User: The target is a bacterial RelE/StbE family mRNA interferase toxin: MEIKFTNKAQKQYANLPHTIQKKVDKQIVFLLQDHRHPSLNAKKYSTATGDLWQARIDKSYRLYFFIENPHYIVVSVINHPK
The starting nanobody, numbered sequentially along its chain, is: QVQLQESGGGLVQAGGSLRLSCAASGRTSSINSMGWFRQAPGKEREFVATINFLGGFTYYTDSVKGRFTISRDNAKNTVYLQMNSLKPDDTAVYYCAAITTNYVGATRASTYDYWGQGTQVTVSS

Here is the predicted structure of the unmutated complex.
């Protein structure tokens, strides 16, 4: 499996605080191994366009992706306060 | 178009260090990631390391992790591979490669569109 970022997700990632980028990098390593890796706390949401997956970065930040073999397509990396 | 030029290869004793450089020219603003691959005689080209230009994400093959460091000069379109604690098994032609698509952690040679001509690294025992 390989990971692609949408243009939006790339810009979101680049604008994150450095400390959050490091946390995202750690989660990307787990995602490259297995999207069901426990450290991701991944959740699936069914939508009209397919299953959207959410991985946890920390308390506030989330990473959103689709699975389109042989790729994970990261569409958003955002702060998601309560 | 993107052109890649490697430099810094050579002969070194086991335990030694080398730093490879890869200078990119042409449409360099379109480069999303650069990586290093290597090919030993009689073997297929294998992934060594990659760096994503937007966020600085780096990824390494297991056999070089902790010994090799990929880095980028932000002021120039140059990527480096610092190779420490070299072993005879590291002997290969090292190739620089680049992609313009939005990959993070691209490890397959077929994913990379642009290639340098390679630089020889020889590690003697």
């Amino acid at each position: 499996m390989e990971i692609k970022f949408t243009n939006k997700a790339q810009k979101q990632y680049a604008n994150l605080p450095h400390t959050i980028q490091k946390k995202v990098d750690k989660q990307i390593v787990f995602l490259l191994q297995d999207h069901r890796h426990p450290s991701l706390n991944a959740k699936k949401y069914s939508t009209a366009t397919g299953d959207l997956w959410q991985a946890r970065i920390d308390k506030s930040y989330r990473l959103y992706f689709f699975i389109e073999n042989p790729h994970y397509i990261v569409v958003s990396v955002i702060n998601h306060p309560k | 178009q993107v052109q890649l030029q490697e430099s810094g290869g050579g002969l070194v004793q086991a335990g030694g260090s080398l730093r490879l450089s890869c200078a990119a020219s042409g449409r360099t603003s379109s480069i999303n990631s650069m990586g290093w691959f290597r090919q030993a005689p009689g073997k297929e080209r294998e992934f060594v390391a990659t760096i994503n230009f937007l966020g600085g994400f780096t990824y390494y093959t297991d056999s070089v992790k902790g010994r090799f460091t990929i880095s980028r000069d932000n002021a120039k379109n140059t990527v480096y591979l610092q190779m420490n604690s070299l072993k005879p098994d590291d002997t290969a032609v090292y190739y620089c490669a680049a992609i313009t698509t939005n990959y993070v952690g691209a490890t397959r040679a077929s994913t990379y569109d642009y290639w340098g001509q390679g630089t020889q690294v020889t590690v003697s025992s």
Where do they meet?

Reply: All structures and effects on binding here are computed, not measured. The binder's CDR3 runs along the target's strand from Glu2 to Phe5, with Asn102 and Val104 pairing backbone to backbone with Phe5 and Ile3. CDR2 covers the target's helices: Leu54 meets Gln10 and Ala14, Phe57 lies over Asp25, Ile28 and Val29, and Tyr59 rests on Leu32.

User: What does N32W + T107N do?

Reply: Predicted affinity falls. The binder's Asn32, in CDR1, only grazes the target's Gln10, while Thr107 in CDR3 hydrogen-bonds to Glu2 through its backbone. The mutant has no reliable pose, and neither swap can be singled out.

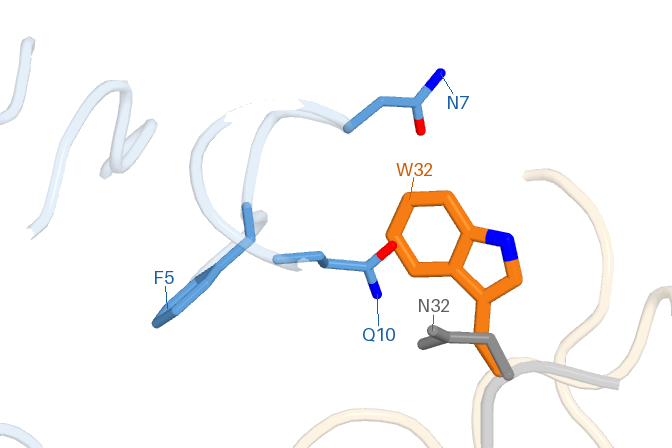
N32W laid onto the earlier pose near Phe5, Asn7 and Gln10, with the old side chain gray, the new one orange and target residues blue. Each close-up shows one of several predicted models, with close polar atoms joined by dashes; a bond that most other predictions lack is treated as absent in the text.

User: And V104Y + T111D?

Reply: The calculation disfavors it, leaving the pose uncertain. In CDR3, Val104 sits against the target's Phe5 and Ile28, where tyrosine may be too big. Thr111 hydrogen-bonds to the target's Glu2, which could repel an aspartate. Either might be responsible.

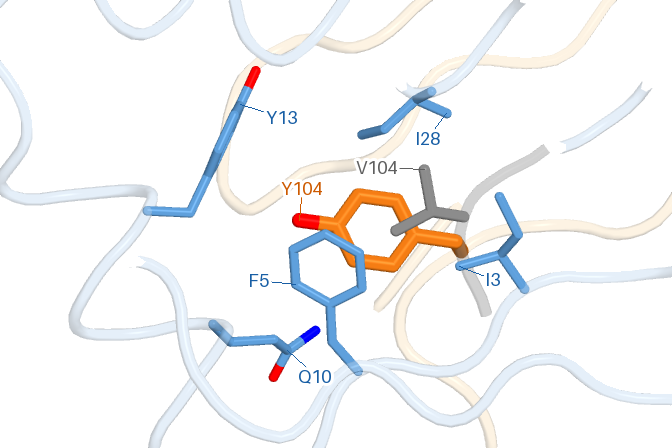
V104Y overlaid on the earlier pose, among the target's Ile3, Phe5, Gln10, Tyr13 and Ile28.

User: How about L54I?

Reply: Predicted affinity rises, and this becomes the working design. Both side chains lie against the target's Gln10 and Ala14, so the contacts don't explain the gain. Isoleucine's branch near the backbone may suit this CDR2 position better.

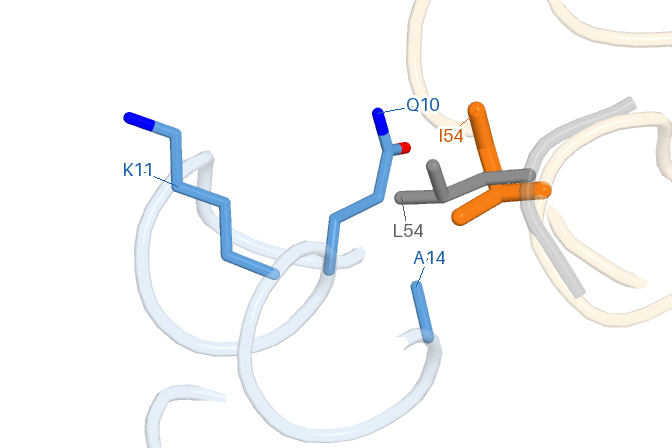
L54I beside the target's Gln10, Lys11 and Ala14.

User: What happens with N102K?

Reply: This swap is disfavored by the calculation. Besides pairing with the target's Phe5, Asn102 hydrogen-bonds to Asn7 and nestles against Phe5 and Gln10. The lysine mutant cannot be placed with confidence; a long, charged chain probably fits poorly where a short amide sits.

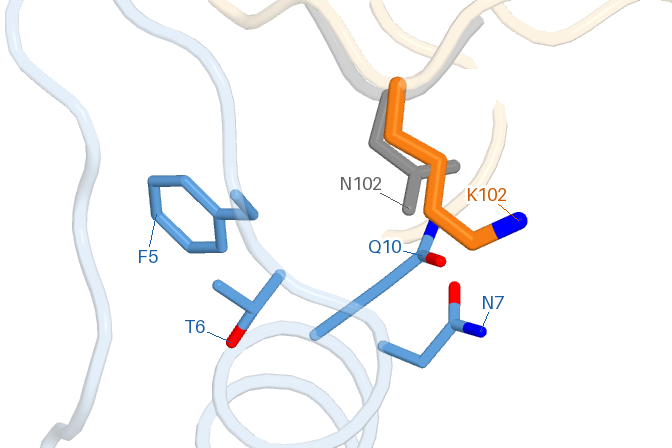
N102K with the target's Phe5, Thr6, Asn7 and Gln10.

User: Y103I?

Reply: Predicted affinity drops. Tyr103 in CDR3 spans the target's Glu2, Lys4 and His71, hydrogen-bonding to the histidine. Isoleucine keeps Glu2 and Lys4 but loses His71, presumably because it lacks both the reach and the hydroxyl.

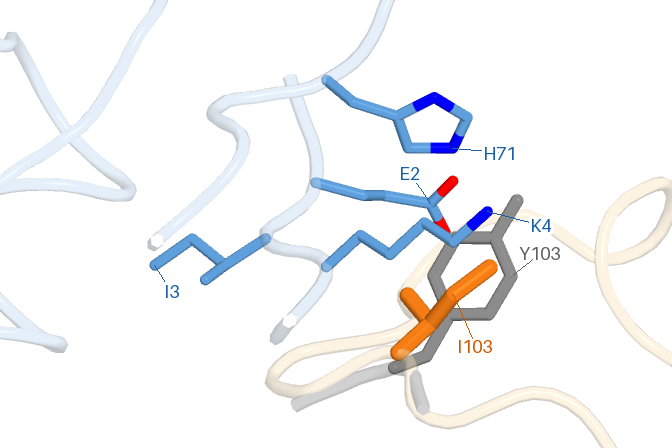
Y103I next to the target's Glu2, Ile3, Lys4 and His71.

User: What about G55D + A106G?

Reply: Predicted affinity falls sharply. Gly55 in CDR2 brushes the target's Tyr13 and Gln21, and Ala106 in CDR3 brushes Glu2. No dependable pose emerges. Removing one glycine and adding another could disturb either loop.

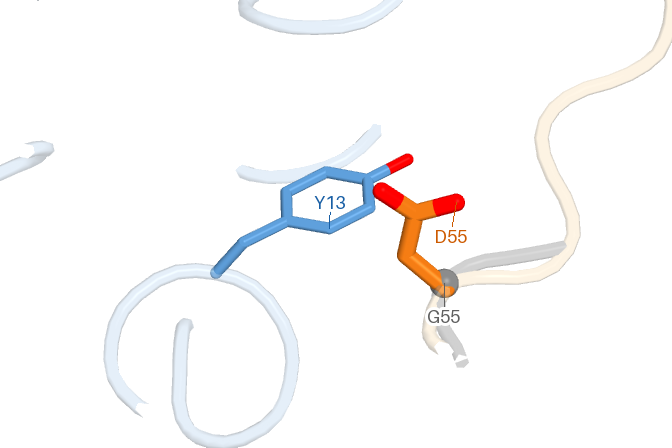
G55D superimposed on the earlier pose, near the target's Tyr13.

User: And G55F alone?

Reply: The calculation disfavors it, again without a trustworthy pose. With both aspartate and phenylalanine appearing in weaker predictions, this spot near the target's Tyr13 may need glycine's small size or backbone freedom.

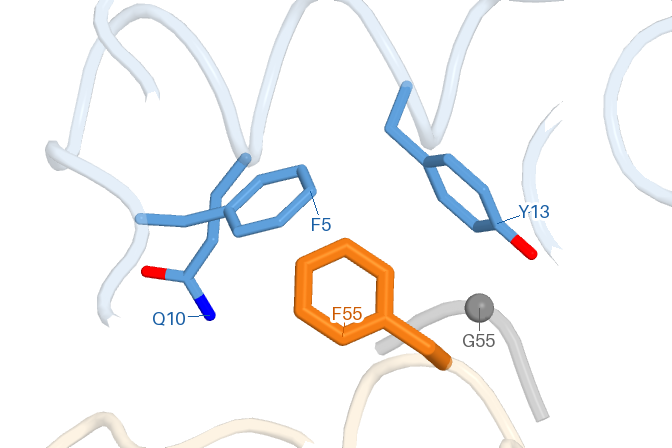
G55F with the target's Phe5, Gln10 and Tyr13.

User: What does N52Y do?

Reply: The calculation favors it, so it joins L54I in the working design. Asn52 in CDR2 scarcely reaches the target's Tyr13, whereas tyrosine settles against it. The larger ring likely covers aromatic surface that asparagine leaves open.

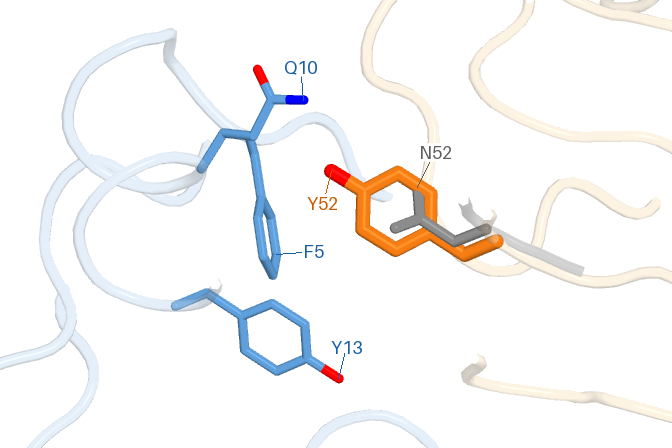
N52Y alongside the target's Phe5, Gln10 and Tyr13.

User: How does N32F + D113A fare?

Reply: It is strongly disfavored by the calculation, with no convincing pose. Asn32 only skims the target's Gln10, and Asp113 in CDR3 has no lasting contact with the target, so lost contacts offer little explanation.

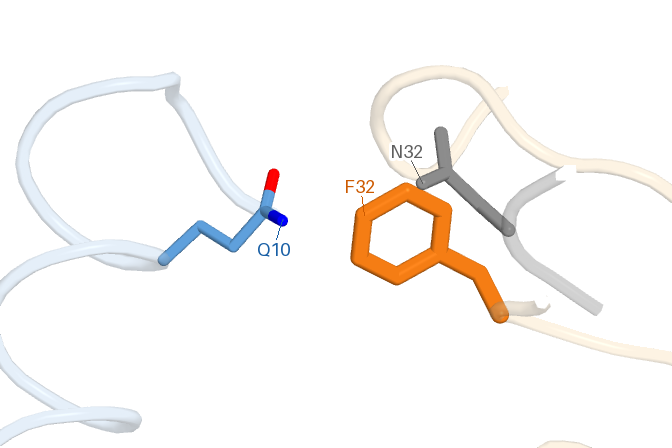
N32F near the target's Gln10.

User: T111R?

Reply: Predicted affinity falls steeply. Thr111 rests against the target's Glu2 and hydrogen-bonds to it. Arginine could in principle form a salt bridge there, yet the pose becomes unreliable. A small, neutral partner seems to matter more than opposite charge.

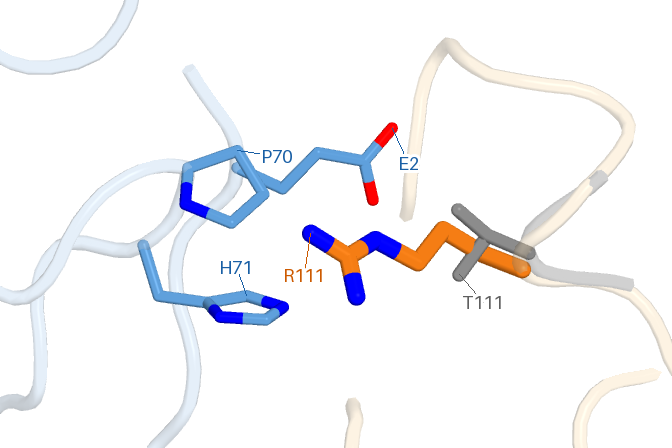
T111R placed on the earlier pose, by the target's Glu2, Pro70 and His71.

User: What about Y52R?

Reply: Down goes the predicted affinity. Arginine gives up the packing on the target's Tyr13 for a hydrogen bond to Gln10, while the binder's Val104 shifts its packing from Ile28 to Ile3. The polar contact apparently does not repay the loss.

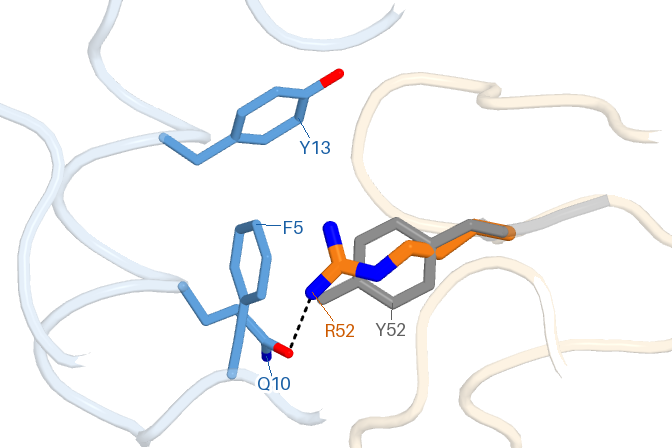
Y52R with the target's Phe5, Gln10 and Tyr13.

User: And Y103E?

Reply: The calculation heavily disfavors this mutant. Tyrosine's packing and its hydrogen bond to the target's His71 give way to glancing contact with Ile3, Lys4 and His71. Glutamate offers no broad ring, and nearby Glu2 may repel it.

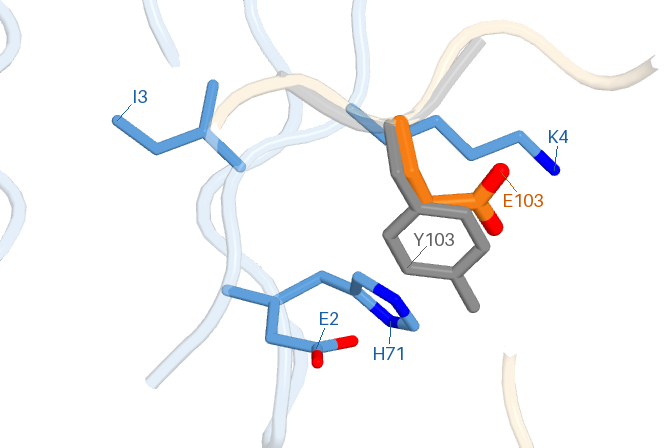
Y103E among the target's Glu2, Ile3, Lys4 and His71.

User: Y103L?

Reply: Predicted affinity shows a large fall. Leucine keeps only the target's Lys4, losing Glu2 and His71. Elsewhere, the binder's Val104 gains Ile3, but Tyr52 stops packing against Tyr13, and Asn102 against Phe5. As with isoleucine, hydrophobicity alone seems no substitute for tyrosine.

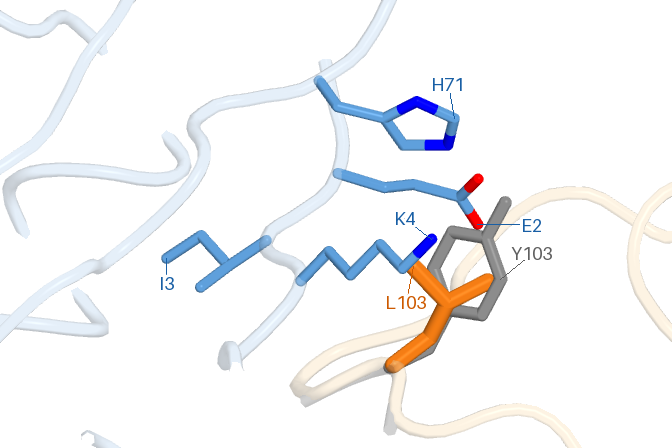
Y103L beside the target's Glu2, Ile3, Lys4 and His71.

User: What happens with Y52K?

Reply: Lysine is disfavored by the calculation. Like arginine, it trades the target's Tyr13 for a hydrogen bond to Gln10, and Val104 again moves from Ile28 to Ile3. The repeat suggests that ring packing is what helps here.

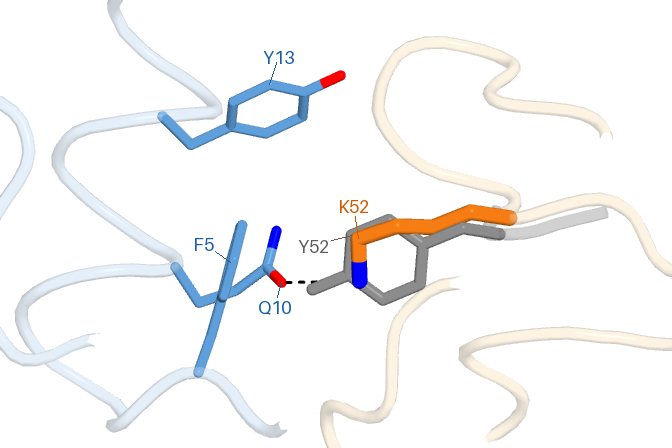
Y52K near the target's Phe5, Gln10 and Tyr13.

User: How about G56M + V104W?

Reply: Predicted affinity plunges, and the pose is unresolved. Gly56 in CDR2 has no persistent target contact, while Val104 pairs with Ile3 and tucks against Phe5 and Ile28. Tryptophan could crowd that spot, though the swaps are not separated.

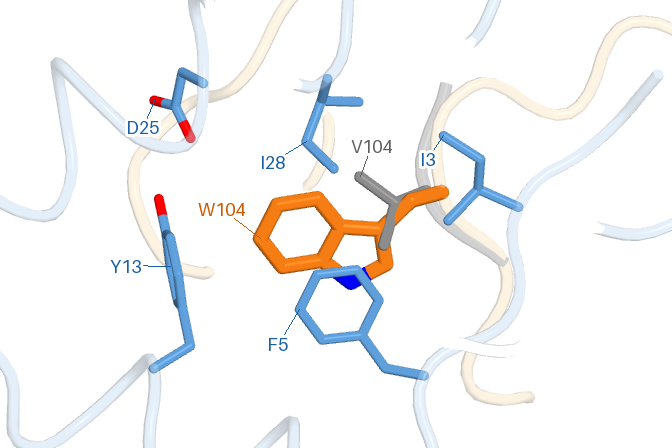
V104W among the target's Ile3, Phe5, Tyr13, Asp25 and Ile28.

User: And N32F + G56M?

Reply: Predicted affinity rises, and both swaps enter the working design. The contacts don't say why: Phe32 grazes the target's Gln10 as asparagine does, and Met56, like glycine, makes no consistent contact. Neither earns the credit alone. Their tolerance here does cast suspicion on their earlier partners, D113A and V104W.

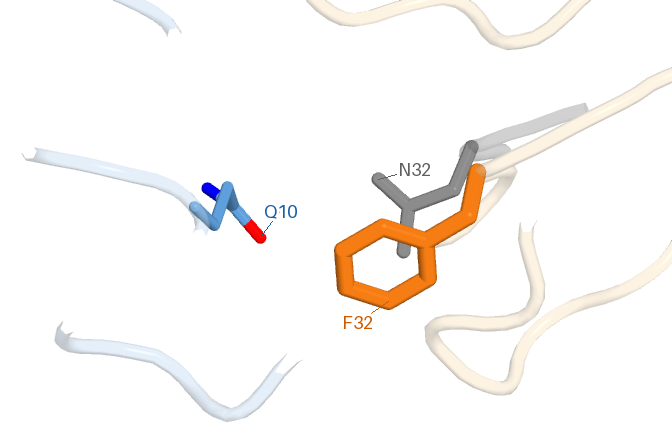
N32F next to the target's Gln10.

User: Where does that leave the design?

Reply: The best overall carries N32F + N52Y + L54I + G56M: QVQLQESGGGLVQAGGSLRLSCAASGRTSSIFSMGWFRQAPGKEREFVATIYFIGMFTYYTDSVKGRFTISRDNAKNTVYLQMNSLKPDDTAVYYCAAITTNYVGATRASTYDYWGQGTQVTVSS
Its predicted affinity is far above the start's, with moderate confidence in the modelled interface.

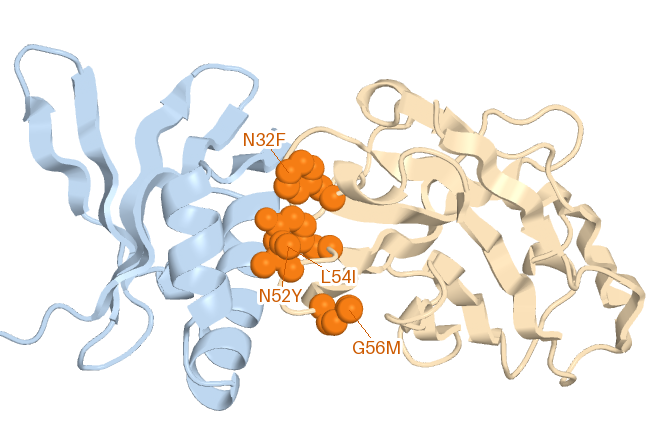
The final complex, with the target pale blue, the binder pale orange and side chains that differ from the start as orange spheres.

User: What does this target want from a binder?

Reply: Along the target's strand, the predictions favor backbone pairing with Phe5 and Ile3 from a short amide at binder position 102 and a compact hydrophobe at 104. Tyrosine at 103 reaches across Glu2 and Lys4 to His71, and a small hydroxyl-bearing residue at 111 meets Glu2, with Arg108 alongside.

Over the helices, they favor a ring at 52 against Tyr13 and Phe5, and isoleucine at 54 against Gln10, Tyr13 and Ala14. The binder's Phe57 and Tyr59, never varied, cover the patch from Asp25 to Leu32.

The predictions argue against long, positive side chains at 52, 102 and 111, aliphatic or acidic replacements for Tyr103, and replacing Gly55. Large rings at 104 and loss of Asp113 also look risky, though that evidence comes only from paired swaps.